Side-chain changes in a minibinder for a Cro/CI family regulator

The starting design was an 80-residue minibinder that sat with its second and third helices against a Cro/CI family transcriptional regulator from Burkholderiales. Every structure and binding outcome described here was computed, and nothing was measured.

Target sequence, possibly one domain of the protein: MDLSNYLASKKITQASFAVRLGVSQGLVYQWLTGRRPIAIDKCVAIERVTDGEVGRRDLRPADWYLIWPELAGGATGESK

Starting binder sequence: SMILISLIKSLISILKNEKDIEKALDVALEYYKKHPEIALIAIYIMDMMQKIDEDNSFSKEEKIDLIIKRLEELLKKYEQ

On the binder's second helix, Glu22, Leu25 and Asp26 gathered around target Arg36. The third helix stretched from target Leu66 and Ile67, past Ile40, to Leu27. Each trial altered the parent sequence, meaning the best design up to that point.

Trial 1 made the change Asp47Glu, and the predicted effect was negative. On the third helix, the aspartate had hydrogen-bonded to the backbone of target Ile40. Glutamate rested against target Ala39 and Ile40 without that bond, suggesting that an extra methylene group put the carboxylate out of position.

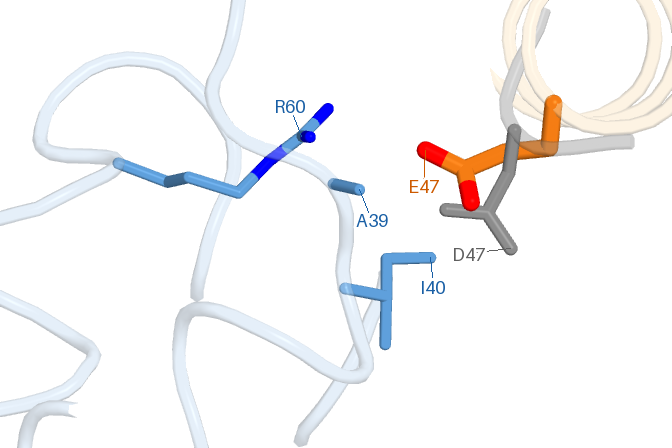
Asp47Glu, with the old side chain in gray, the new one in orange, and target Ala39, Ile40 and Arg60 in blue. Only one of the repeated predictions is pictured each time, with dashes for its possible hydrogen bonds; the text counts only contacts that most of the models share.

With Leu25Trp in trial 2, the modelled interaction got weaker. Leucine had lain against target Arg36, but the variant could not be placed reliably, so its contacts offered no explanation.

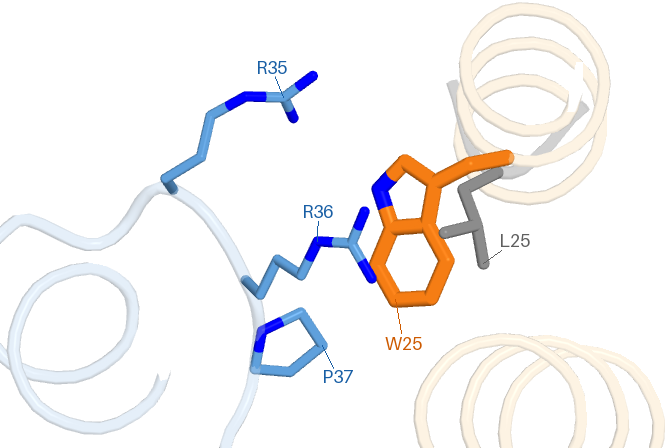
Leu25Trp beside target Arg35, Arg36 and Pro37.

Trial 3 combined Ala39Tyr and Lys51Pro, to negative predicted effect. Tyrosine leaned on target Leu66, which alanine had only grazed, while proline gave up the lysine's contact with target Asp41. Proline tends to disrupt helices and was the likelier culprit, though neither change was tested alone.

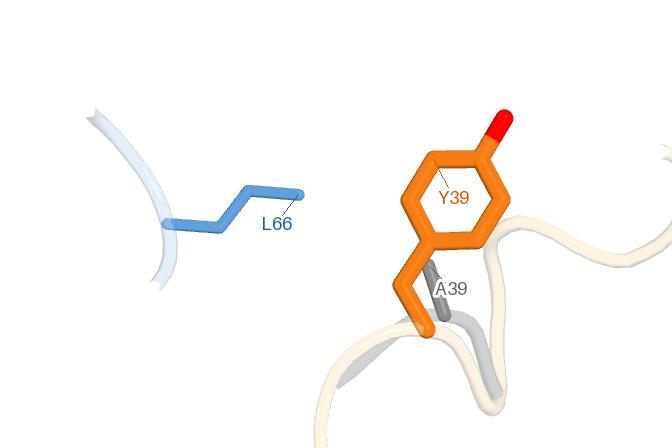
The binder's Ala39Tyr change with target Leu66.

Gln50Asp and Glu54Asp together weakened the modelled interaction in trial 4. Binder position 50 lost its hydrogen bond to the backbone of target Pro37, and position 54 traded contact with target Leu27 for a salt bridge to Lys42. The new charge pair apparently did not make up for shortening both side chains.

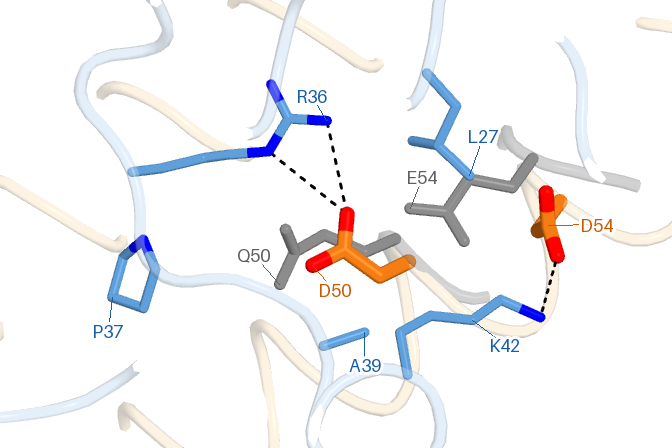
Gln50Asp and Glu54Asp among target Leu27, Arg36, Pro37, Ala39 and Lys42.

Trial 5 introduced Lys51Asn, and the modelled interaction got stronger. Lysine had simply rested against target Asp41, whereas asparagine hydrogen-bonded to it. Binder Leu29, Ile43 and Asp47 also gained contacts with target Pro37, Ile40 and Ala39, respectively, although Ile43 left target Asp63. The smaller amide may have let both helices settle against this stretch. The change entered the parent sequence.

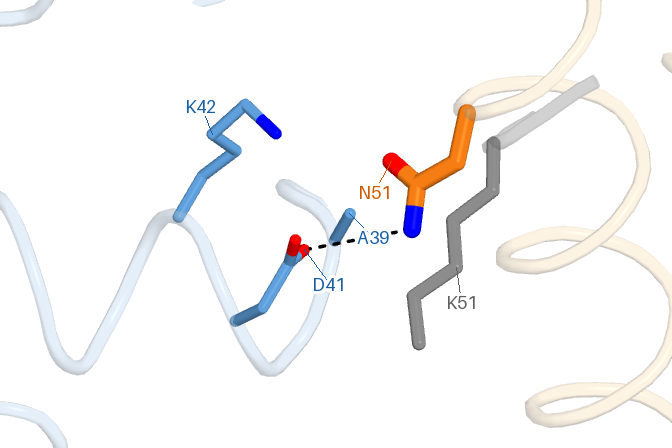
Lys51Asn near target Ala39, Asp41 and Lys42.

In trial 6, Asp47Thr and Glu54Ala had a large negative predicted effect. In the parent sequence, Asp47 bonded to the backbone of target Ile40, while Glu54 hydrogen-bonded to target Ser24 and touched Leu27. The variant had no dependable placement. Removing two polar anchors was a plausible cause, but their contributions could not be separated.

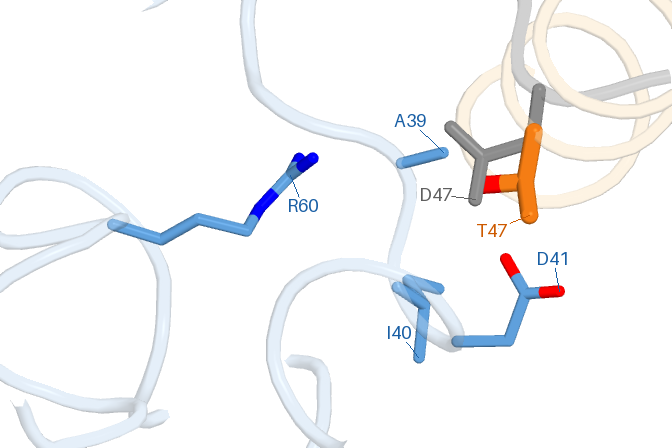
Asp47Thr with target Ala39, Ile40, Asp41 and Arg60.

Trial 7 repeated Leu25Trp, now alongside binder Asn51, and the modelled interaction weakened. Tryptophan reached target Pro37 as well as Arg36, while binder Glu22 lost its backbone hydrogen bond to that arginine. The bulky ring may have been hard to accommodate, even though it touched more of the loop.

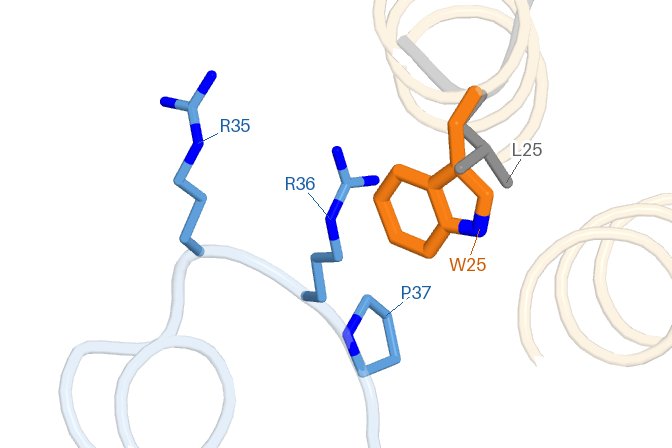
Leu25Trp and the target residues Arg35, Arg36 and Pro37.

Trial 8 paired Leu25Phe with Met49Val, and the predicted effect was positive. Phenylalanine extended the leucine's contact with target Arg36 to Pro37, while neither residue at binder position 49 made lasting contact. Tryptophan had touched the same residues and cost the same Glu22 bond, so the contacts did not explain the opposite outcomes. The smaller ring or an effect of valine within the binder could have been responsible. Both changes were carried forward.

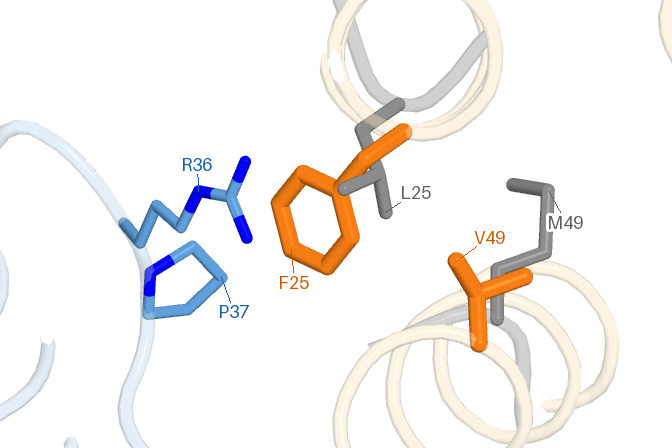
Leu25Phe and Met49Val with target Arg36 and Pro37.

Leu40Arg made the modelled interaction weaker in trial 9. The binder's leucine had nestled against target Leu66, and arginine instead hydrogen-bonded to that residue's backbone. Nonpolar contact seemed to be worth more here than a bond that must compete with water.

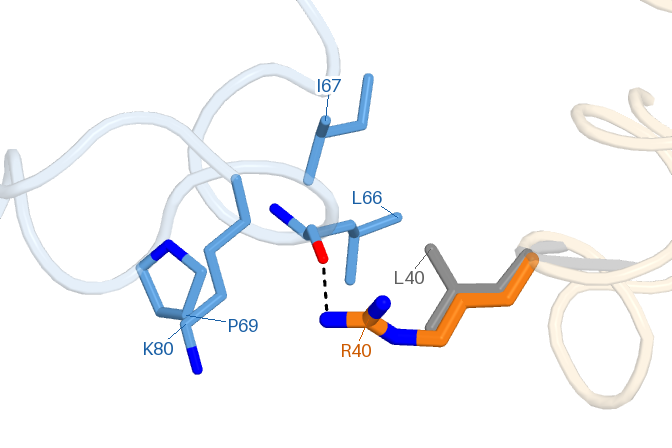
Leu40Arg near target Leu66, Ile67, Pro69 and Lys80.

Trial 10 brought Leu29Ile and Ile43Arg, and the modelled interaction became much weaker. Binder Leu29 had touched target Pro37, and binder Ile43 had lain against target Ile40 and Ile67. No trustworthy arrangement emerged for the variant. A charge in that hydrophobic patch was a likely problem, but the altered branching at position 29 could also have mattered.

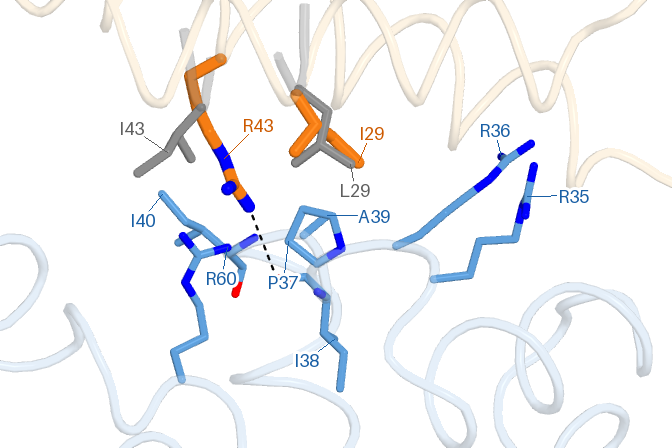
Leu29Ile and Ile43Arg with target Arg35, Arg36, Pro37, Ile38, Ala39, Ile40 and Arg60.

For Ile43Gln and Asn51Asp in trial 11, the predicted effect was strongly negative. Glutamine kept contact with target Ile40 and bonded to Arg60, but lost Ile67. Binder Asn51, by then only brushing the target, became an acid close to target Asp41, as binder Asp47 now also was. Lost hydrophobic contact and charge repulsion may both have contributed.

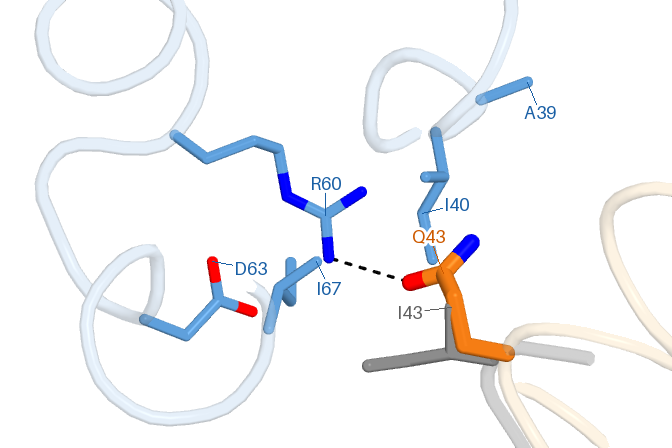
Ile43Gln among target Ala39, Ile40, Arg60, Asp63 and Ile67.

Trial 12 tested Met46Phe, which greatly weakened the modelled interaction. Both side chains met target Pro37, but binder Phe25 lost its contact with that proline, and binder Gln50 gained hydrogen bonds. These shifts did not readily explain so large a drop. Perhaps a rigid ring fitted less easily than flexible methionine.

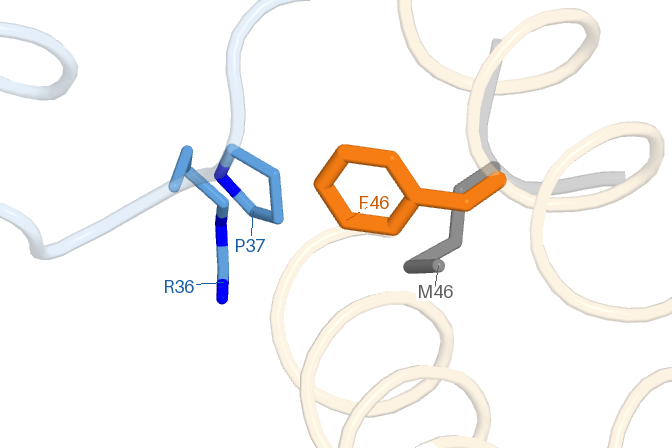
Met46Phe beside target Arg36 and Pro37.

Gln50Glu, in trial 13, strengthened the modelled interaction. Glutamate preserved the glutamine's contact with target Leu27 and added a salt bridge to Arg36, although binder Phe25 slipped off target Pro37. Because the two side chains are nearly the same shape, the complementary charge was the likely benefit. This variant became the parent sequence.

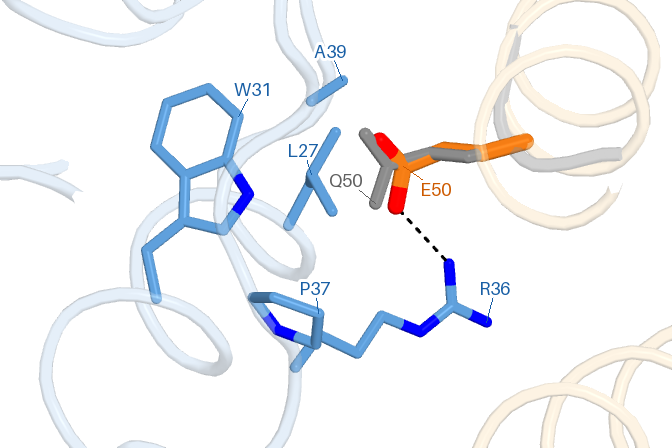
Gln50Glu with target Leu27, Trp31, Arg36, Pro37 and Ala39.

Trial 14 made the change Ile43Asn, with a large negative predicted effect. Like glutamine before it, asparagine stayed against target Ile40, bonded to Arg60 and lost Ile67. With no second change involved, this was clearer evidence that binder position 43 needed a hydrophobic side chain spanning both target isoleucines.

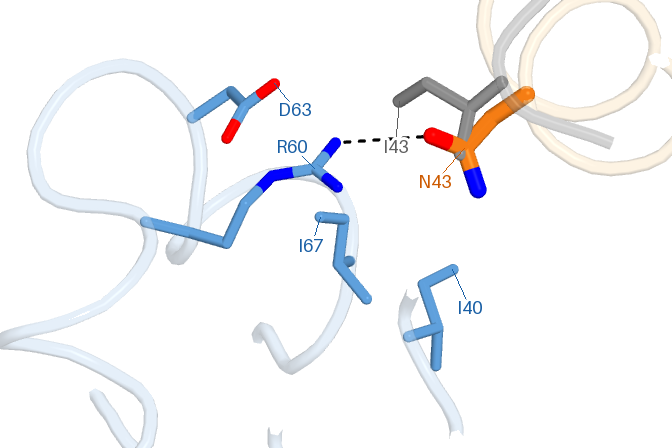
Ile43Asn near target Ile40, Arg60, Asp63 and Ile67.

After Asp47Ile in trial 15, the modelled interaction was far weaker. Isoleucine touched target Ile40 and Asp41, but its side chain could not hydrogen-bond to the backbone, and the binder sat in a different orientation. That bond apparently mattered more than relieving the like-charge pairing with target Asp41.

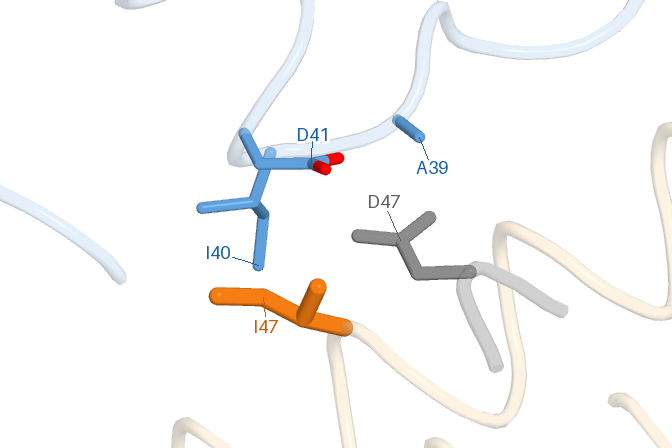
Asp47Ile alongside target Ala39, Ile40 and Asp41.

Trial 16 introduced Leu29Arg, and the predicted effect was sharply negative. The leucine's contact with target Pro37 gave way to a hydrogen bond with the backbone of target Arg35, bringing two positive side chains together. Target Arg36 also switched its salt bridge from binder Glu50 to Glu22. An arginine-rich loop was probably a poor neighbor for another positive charge.

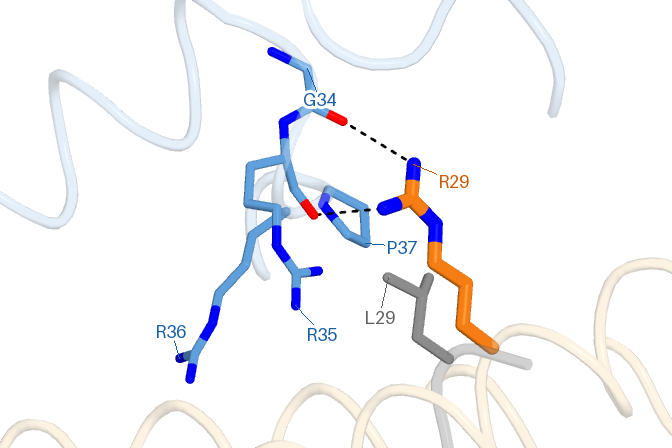
Leu29Arg with target Gly34, Arg35, Arg36 and Pro37.

Glu50Met and Glu54Asp left the modelled interaction much weaker in trial 17. Methionine lay along target Arg36, Pro37 and Ala39 without the salt bridge or the Leu27 contact. Aspartate still touched target Leu27 but lost the hydrogen bonds to Ser24, presumably for lack of reach. Either change could have driven the result.

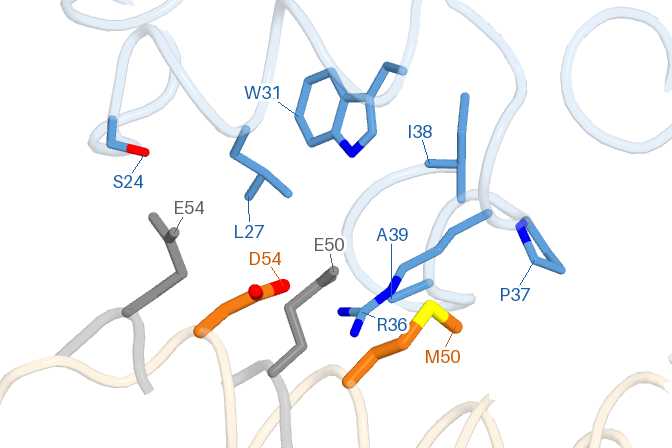
Glu50Met and Glu54Asp among target Ser24, Leu27, Trp31, Arg36, Pro37, Ile38 and Ala39.

In trial 18, Glu50Leu had a negative predicted effect. Leucine met target Pro37 and Ala39 in place of Leu27 and Arg36. The binder shifted, separating its Leu29 from target Pro37 and its Ile43 from target Ile40. This supported the idea that the glutamate's salt bridge helped hold the binder in position.

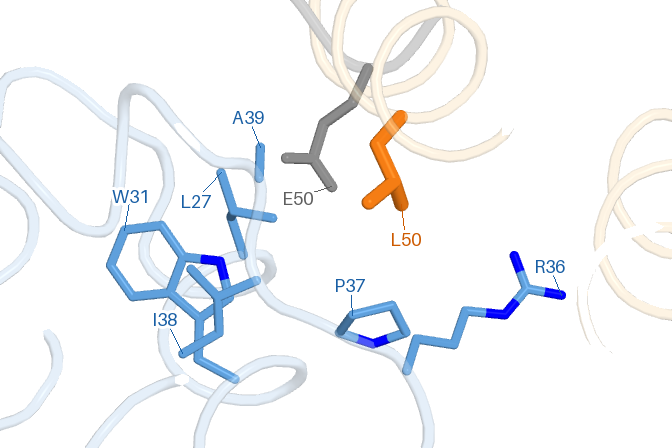
Glu50Leu with target Leu27, Trp31, Arg36, Pro37, Ile38 and Ala39.

The best design overall came from trial 13 and carried Leu25Phe, Met49Val, Gln50Glu and Lys51Asn. Its modelled interaction was far stronger than that of the starting design, and its interface was predicted with confidence.

Final binder sequence: SMILISLIKSLISILKNEKDIEKAFDVALEYYKKHPEIALIAIYIMDMVENIDEDNSFSKEEKIDLIIKRLEELLKKYEQ

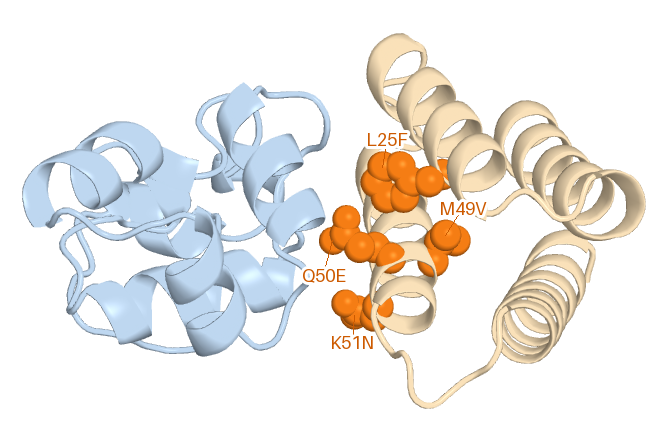
The final complex, with the target in pale blue, the binder in pale orange, and side chains that differ from the start as orange spheres.

Against this target, the predictions favored a hydrophobic center made of aliphatic side chains: binder Ile43 against target Ile40 and Ile67, binder Leu40 against target Leu66, and binder Leu29 and Met46 around target Pro37. Beside target Arg36, phenylalanine at binder position 25 was favored, though it was only tested together with Met49Val.

Around that center, they favored polar groups with suitable reach: binder Asp47 for the backbone of target Ile40, Glu50 for target Arg36, and probably Glu54 for target Ser24 and Leu27. A neutral asparagine did best at binder position 51, although it was not a firm contact in the final model. Binder Asp26 paired with target Arg35 and binder Tyr32 with target Asp63, but neither was varied.

The predictions disfavored polar or charged residues in the hydrophobic center, even when they gained a hydrogen bond, along with tryptophan at binder position 25, phenylalanine at 46, nonpolar residues at 50 and every replacement tried for Asp47. Paired changes also cautioned, less firmly, against proline or an acid at 51 and against shorter side chains at 50 and 54.